Target, a Dabb family protein from Oscillospiraceae: MIRHIVFWNLKEEAEGKTKEQNAAVIREGLEALVGKVDGLLMAEVRRNFNPGGMDLCLVSEFESKEALNAYQTNPLHVKVKEFVHKVVTDRAVTDCEL

Starting antibody Fv: VH: QVQLQQPGAELVMPGASVKLSCKASGYDIAKAFMHWVKQRPGEGLEWIGEIFALVGWINDNQKFKGKATLTVDKSSSTAYMQLSSLTSEDSAVYYCARLGQDKSGRRYMEYWGQGTSVTVSS VL: DIQMTQSPSSLSASLGGKVTITCKASQDISKVLAWYQHKPGKGPRLLIHYASILQPGIPSRFSGSGSGRDYSFSISNLEPVDIATYYCLQAKYGYTFGAGTKLELK

The predicted pose of the binder on its target:
């Protein structure tokens, strides 16, 4: 089982929305993929409440490395990622085995 | 209490277009996947396509590309399917359907409208 | 492009009896398959998802099984309310319905 963790910083405004509104779109867009995309077991997107660090955190879990690899090119995930790319400034990722 | 409301019938001329509506209640229409399904008289169910308006996702059955156009109007909580260049082959019942709420069922159409019967007059 | 071969196209059975309907996919769909009941004048009703999981409120006399390419659906202790057309749906690679099975009572 694979844990995929992503952090983002968000633009203050983008796509006609505030940082908080765009964070909500990312959360709802990615969390809706659970059950729809093969091998994606869990996805939770949450805001950082501390002034240090990055704005937004995704914690997700996949059945296998193969499921995570297929996710990277899954067309539905790619569509969600297109929105993410319009509203973020920075990204960090960690993939670990459980 | 998810409900999908469709008009009962549409009578249309060959060569024209029709825009079928599906009014959603009990949830935010942009935050779930809406599907459209066709059934010709005496035939089986046929998947047309899906839309996830929150992120602009549309996935059409190749057979219906150029025939069916899917949209959502969030302000009226209404999904639309426009059928263009109508022929007798387009005379059918058209259903809208939403995926399930539970992650285990979120891949399958669970909530259905009652269907709109489209008749293309000869 | 996934093809779904549903058999039989129609069948006739007695009240209290048991029927079995099959669907075969053109490739492995890993249990990502649903069964629907459809009655005239109504929208289809989801009975079973993920090959074997009953929807809430569906009687246990409905059952599903299978894996890979081969799937089965059964109704035991048939009741008059079970007169309908039944469809499988694969949902792994896009969406494809089987051709349907029309169930009639003798």
């Amino acid at each position: 089982m694979i844990r995929h963790i992503v952090f983002w910083n968000l633009k203050e405004e983008a796509e006609g929305k505030t940082k908080e509104q765009n964070a909500a779109v990312i959360r709802e867009g990615l969390e809706a993929l659970v059950g729809k995309v093969d091998g994606l077991l869990m996805a939770e997107v949450r805001r950082n409440f501390n002034p240090g660090g990055m704005d937004l955190c995704l914690v997700s879990e996949f059945e296998s490395k193969e499921a995570l690899n297929a996710y990277q090119t899954n067309p539905l995930h790619v569509k969600v990622k297109e929105f993410v790319h319009k509203v973020v400034t920075d990204r960090a990722v960690t993939d670990c085995e459980l | 209490q998810v409900q999908l409301q469709q008009p009962g019938a549409e009578l249309v001329m060959p060569g024209a277009s029709v825009k079928l509506s599906c009014k959603a209640s009990g949830y935010d229409i942009a935050k779930a996947f809406m599907h459209w399904v066709k059934q010709r008289p005496g035939e089986g169910l046929e998947w047309i396509g899906e839309i996830f308006a929150l992120v602009g996702w549309i996935n059409d059955n190749q057979k219906f590309k150029g025939k069916a156009t899917l949209t959502v109007d969030k302000s009226s909580s209404t999904a639309y399917m426009q059928l263009s260049s109508l022929t007798s082959e387009d005379s059918a019942v058209y259903y809208c359907a939403r995926l399930g709420q539970d992650k285990s069922g979120r891949r399958y159409m669970e909530y259905w409208g009652q269907g709109t019967s489209v008749t293309v007059s000869s | 492009d996934i093809q779904m071969t549903q058999s039989p196209s129609s069948l006739s059975a007695s009240l209290g009896g048991k029927v079995t309907i099959t669907c075969k996919a053109s490739q492995d769909i890993s249990k990502v398959l649903a069964w629907y009941q459809h009655k005239p004048g109504k929208g289809p009703r989801l009975l079973i998802h993920y090959a074997s999981i009953l929807q809430p409120g569906i009687p246990s006399r409905f059952s599903g099984s299978g894996s890979g390419r081969d799937y089965s659906f059964s109704i035991s202790n048939l009741e008059p309310v079970d007169i309908a057309t039944y469809y499988c749906l694969q949902a792994k690679y896009g969406y494809t319905f089987g051709a349907g099975t029309k169930l009639e009572l003798k």

The target site comprised two helical stretches, Val25 to Leu33 and Pro75 to Phe83, a loop from Val34 to Asp38, and the strand residue Leu41. In the starting design, heavy-chain CDR-H2 lay against the helices, while both antibody chains met the loop's charged Lys36 and Asp38.

Residues are numbered sequentially along each chain, not by an antibody scheme. Each variant was made from and compared with the template, the best design up to that point. All structures and binding effects are model predictions rather than experimental findings.

## Heavy-chain F33Y

Predicted binding of the F33Y variant showed a large loss relative to the template. Heavy-chain Phe33, in CDR-H1, had rested against target Lys36 and Leu76. Tyrosine adds only a hydroxyl, which may have lacked room or a polar partner, but the variant could not be placed reliably enough to tell.

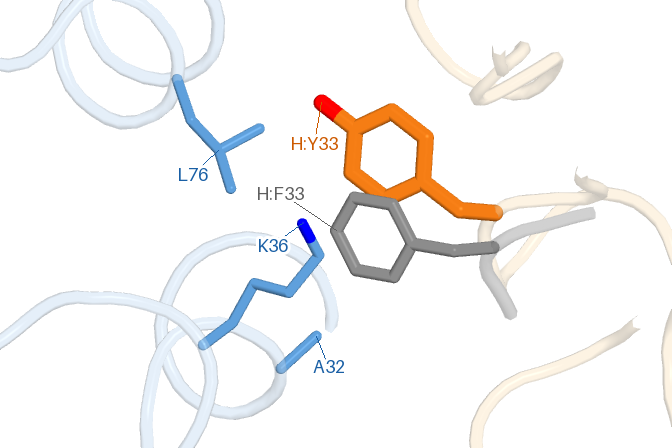
Heavy-chain F33Y laid onto the template's pose near target Ala32, Lys36 and Leu76, with the old side chain gray, the new one orange and target residues blue. These views use one predicted model apiece and draw its polar contacts as dashes; only those that persist from model to model count as bonds in the text.

## Heavy-chain R107L

Once R107L was introduced, the modelled interaction weakened sharply. Heavy-chain Arg107, in CDR-H3, had formed a salt bridge with target Asp38. No dependable pose emerged, although leucine's inability to pair with a carboxylate was a likely cause.

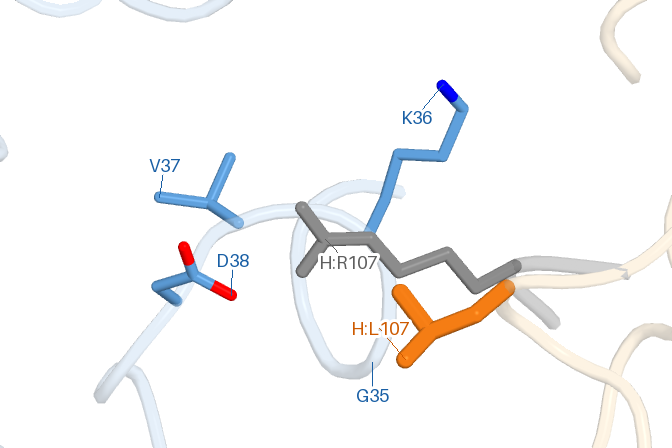
Heavy-chain R107L laid onto the template's pose beside target Gly35, Lys36, Val37 and Asp38.

## Heavy-chain G56E

For G56E, the prediction was essentially no change in affinity. Glycine and glutamate at this CDR-H2 position both merely grazed target Lys79. The added negative charge formed no salt bridge, and the mutation was not kept.

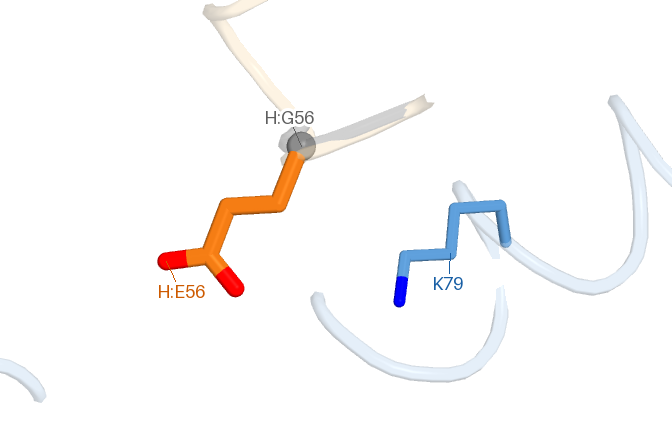
Heavy-chain G56E with target Lys79.

## Heavy-chain F52W

The F52W form was predicted to perform better than the template. Heavy-chain Phe52, in CDR-H2, had contacted target Gly29 and Ala32. Tryptophan kept both and reached Leu33, Leu76 and Val80, suggesting that its larger ring filled a hydrophobic patch spanning the two helices.

Elsewhere, heavy-chain Val55 gained contact with target Lys79, and heavy-chain Arg107 hydrogen-bonded to the target Gly35 backbone. Target Lys36 lost its bonds to heavy-chain Glu50 and light-chain Tyr95. This variant became the template.

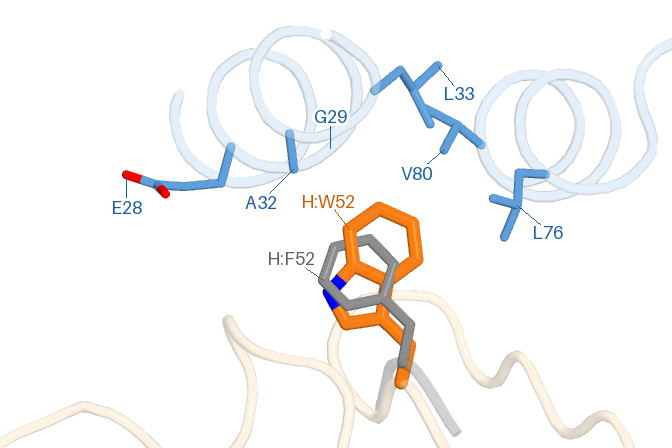
Heavy-chain F52W among target Glu28, Gly29, Ala32, Leu33, Leu76 and Val80.

## Heavy-chain L99A

With L99A, the antibody was expected to bind more readily. Heavy-chain Leu99, in CDR-H3, had pressed against target Lys36, whereas alanine made no stable contact. Lys36 regained its salt bridge to heavy-chain Glu50 and its hydrogen bond to light-chain Tyr95, perhaps because the smaller side chain left it room to reach them.

Heavy-chain Arg106 gained packing against target Ala32 but lost a hydrogen bond to the Glu31 backbone, and heavy-chain Trp57 lost contact with target Pro75. L99A was carried forward.

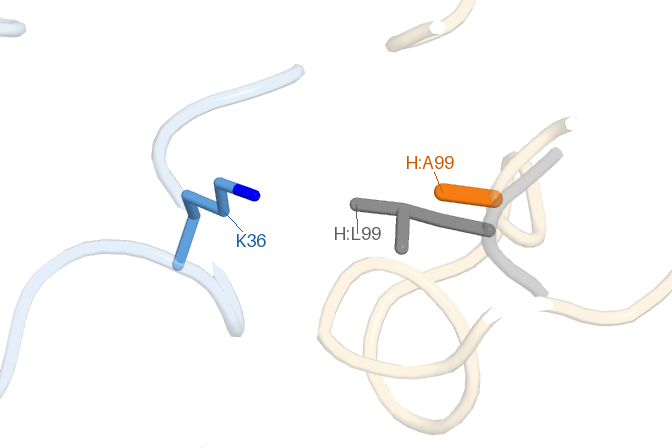
Heavy-chain L99A with target Lys36.

## Heavy-chain W57Y + light-chain V32I

Computed binding of the W57Y + V32I variant was about level with the template. In CDR-H2, heavy-chain Tyr57 retained tryptophan's contacts with target Leu76 and Lys79 and added Pro75. In CDR-L1, light-chain Ile32 brushed target Asp38, where valine had made no lasting contact. The smaller aromatic ring appeared adequate, but the pair was not adopted.

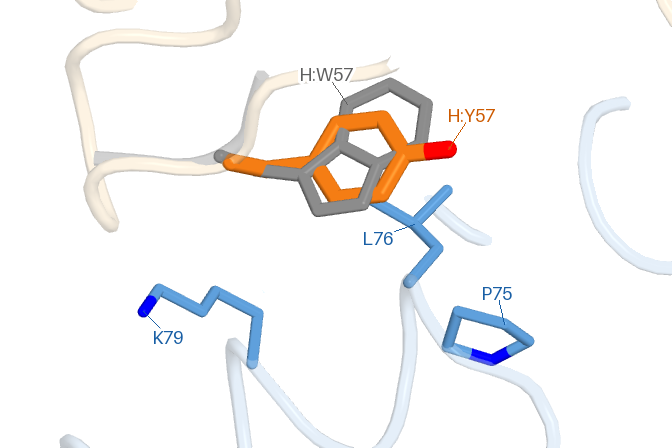
Heavy-chain W57Y with target Pro75, Leu76 and Lys79.

## Light-chain V32I

When V32I was introduced alone, the predicted interaction remained much the same. The extra methylene again brought light-chain residue 32 just within reach of target Asp38, but a hydrocarbon presumably offered that charged group little. The template was unchanged.

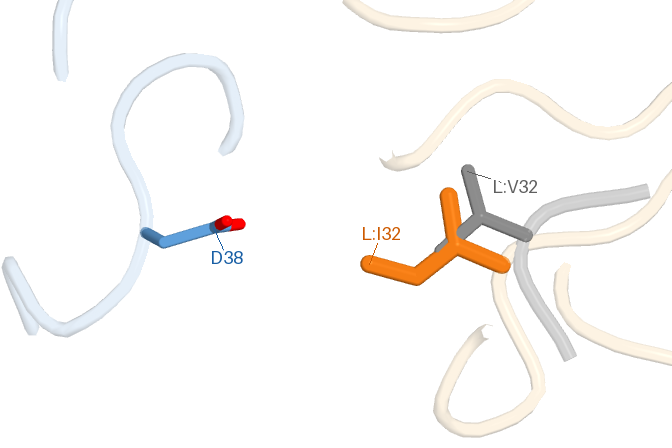
Light-chain V32I with target Asp38.

## Heavy-chain E50F

For E50F, the predicted outcome was a large loss of affinity. Heavy-chain Glu50, in CDR-H2, had formed a salt bridge with target Lys36. The variant's pose was uncertain, but a bulky, uncharged ring probably left the lysine without its countercharge.

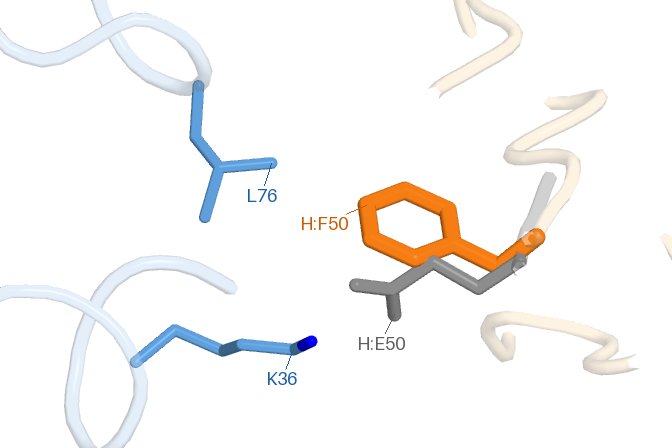
Heavy-chain E50F with target Lys36 and Leu76.

## Heavy-chain E50R

The E50R form performed far worse than the template in the predictions, and it yielded no reliable pose. Arginine removed the acidic partner of target Lys36 and may also have repelled the lysine. Both replacements thus pointed to a need for negative charge at heavy-chain position 50.

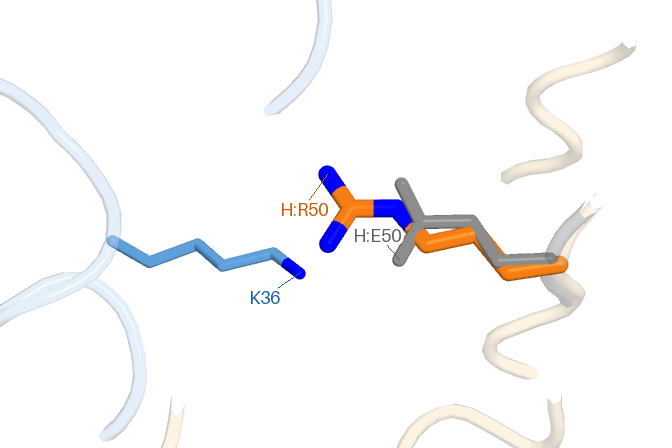
Heavy-chain E50R laid onto the template's pose near target Lys36.

## Heavy-chain L54R + R106K

Carrying L54R + R106K, the antibody was expected to bind much less readily. Heavy-chain Leu54, in CDR-H2, had lain against target Val25 and Glu28. Arginine added a salt bridge to Glu28 but gave up Val25.

In CDR-H3, heavy-chain Lys106 kept arginine's hydrogen bond to the target Val34 backbone. It hydrogen-bonded to the Ala32 backbone instead of packing against that residue, and a backbone hydrogen bond to Lys36 gave way to packing. Lost nonpolar contact may have outweighed the new salt bridge, but neither mutation was tested alone.

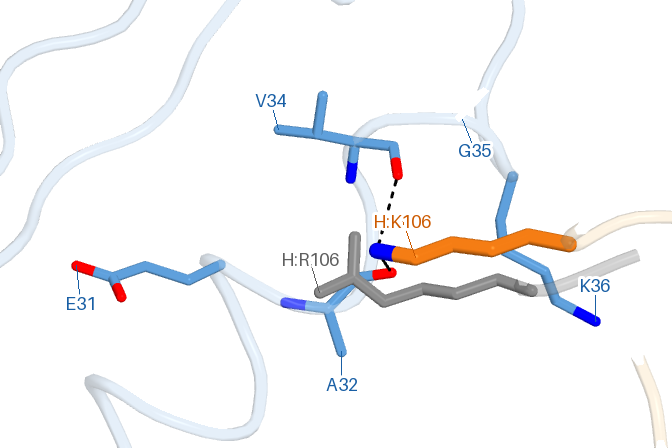
Heavy-chain R106K with target Glu31, Ala32, Val34, Gly35 and Lys36.

## Light-chain Y95F

Predicted binding of the Y95F variant fell below that of the template. Light-chain Tyr95, in CDR-L3, had hydrogen-bonded to target Lys36, which phenylalanine scarcely reached. The lysine may have been less well accommodated beside a wholly nonpolar ring. New contacts from heavy-chain Trp57 to target Pro75 and from heavy-chain Arg106 to target Lys36 did not compensate.

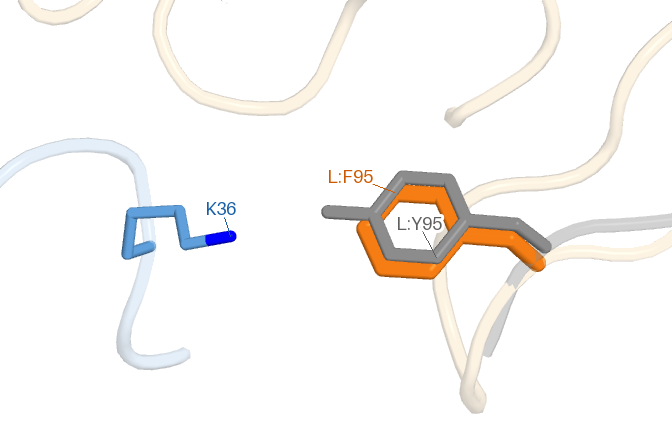
Light-chain Y95F with target Lys36.

## Heavy-chain W57Y + G105L

Once W57Y + G105L was introduced, the modelled interaction strengthened, and both mutations entered the template. Heavy-chain Tyr57 again added target Pro75 to the Leu76 and Lys79 contacts. Heavy-chain residue 105, in CDR-H3, made no persistent target contact as either glycine or leucine.

The contacts did not explain the gain, since the same Tyr57 packing had brought no benefit alongside light-chain V32I. An indirect effect of G105L on the loop was possible, but no variant isolated it.

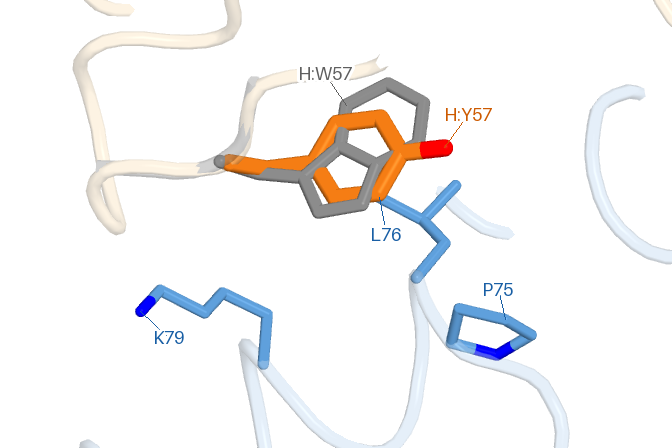
Heavy-chain W57Y beside target Pro75, Leu76 and Lys79.

## Heavy-chain L54F + Y57T

For L54F + Y57T, a steep loss of affinity was predicted. Heavy-chain Phe54 kept leucine's contacts with target Val25 and Glu28 and added Gly29, while heavy-chain Thr57 held target Leu76 and Lys79 but lost Pro75. Heavy-chain Trp52 also lost target Leu76, although heavy-chain Arg106 gained a backbone hydrogen bond to target Lys36. Added bulk at position 54, the missing ring at 57, or both may have unsettled CDR-H2.

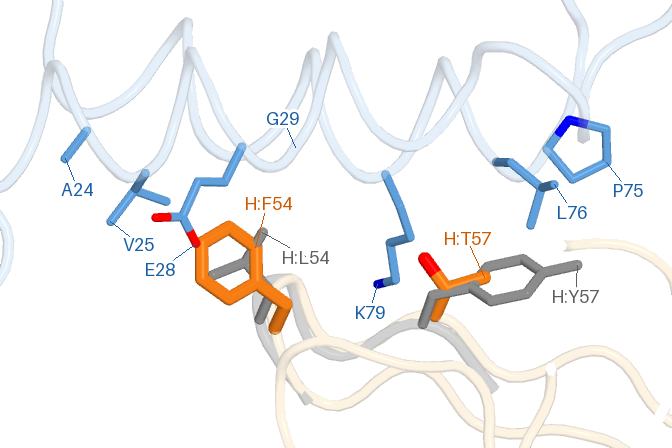
Heavy-chain L54F + Y57T with target Ala24, Val25, Glu28, Gly29, Pro75, Leu76 and Lys79.

## Light-chain Y95W

The Y95W form was predicted to perform on a par with the template and was not retained. Light-chain Trp95 lost the hydrogen bond to target Lys36 and only skimmed it, while heavy-chain Arg106 gained packing against that lysine. Phenylalanine had shown similar changes in an earlier template yet fared worse, so the hydrogen bond alone could not explain this position. Tryptophan's larger, somewhat polar ring may have compensated.

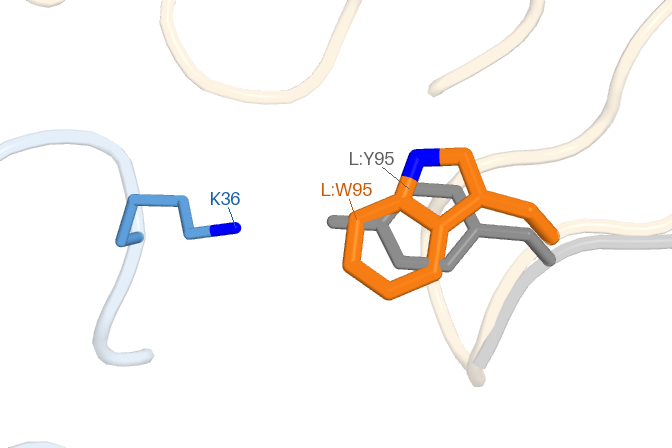
Light-chain Y95W with target Lys36.

## Heavy-chain Y57P + light-chain Y95F

With Y57P + Y95F, the antibody was expected to bind far less readily. Heavy-chain Pro57 lost target Pro75 and Leu76 and hardly met Lys79, and light-chain Phe95 again lacked the hydrogen bond to target Lys36. Heavy-chain Ile58 and Arg106 picked up contacts with target Leu76 and Lys36, respectively. Y95F alone had been less damaging in an earlier template, so proline probably added to the loss by removing aromatic packing or constraining the backbone.

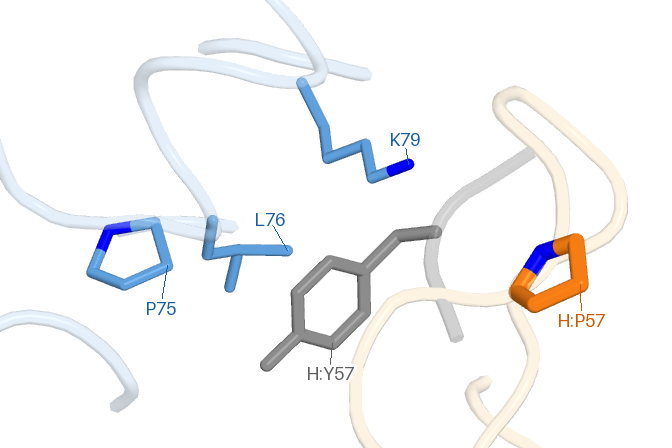
Heavy-chain Y57P with target Pro75, Leu76 and Lys79.

## Final design and target preferences

The best design carried heavy-chain F52W + W57Y + L99A + G105L: VH: QVQLQQPGAELVMPGASVKLSCKASGYDIAKAFMHWVKQRPGEGLEWIGEIWALVGYINDNQKFKGKATLTVDKSSSTAYMQLSSLTSEDSAVYYCARAGQDKSLRRYMEYWGQGTSVTVSS VL: DIQMTQSPSSLSASLGGKVTITCKASQDISKVLAWYQHKPGKGPRLLIHYASILQPGIPSRFSGSGSGRDYSFSISNLEPVDIATYYCLQAKYGYTFGAGTKLELK

It was predicted to bind far better than the starting antibody, and its interface was modelled with confidence.

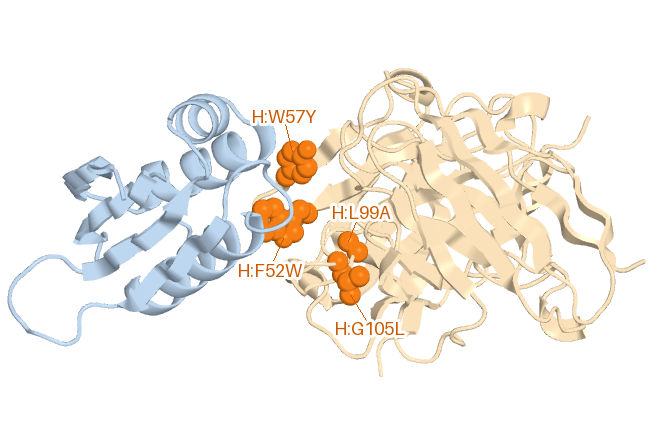
The final complex, with the target pale blue, the antibody pale orange and side chains that differ from the start as orange spheres.

Against the target helices, the predictions favored tryptophan at heavy-chain position 52 and phenylalanine at 33. They also supported an aromatic ring at 57 and leucine at 54, although those positions were changed only in paired mutations. Heavy-chain Leu105 accompanied a gain without an evident contact.

At the target loop, the predictions favored complementary charges: heavy-chain Glu50 for target Lys36, and heavy-chain Arg107 for target Asp38, which also paired with the untested light-chain Lys92. Near Lys36, they preferred a small residue at heavy-chain position 99 and tyrosine or tryptophan at light-chain position 95. They argued against replacing heavy-chain Glu50 or Arg107 with a hydrophobic residue, reversing the charge at 50, adding a hydroxyl to heavy-chain Phe33, or reducing light-chain Tyr95 to phenylalanine.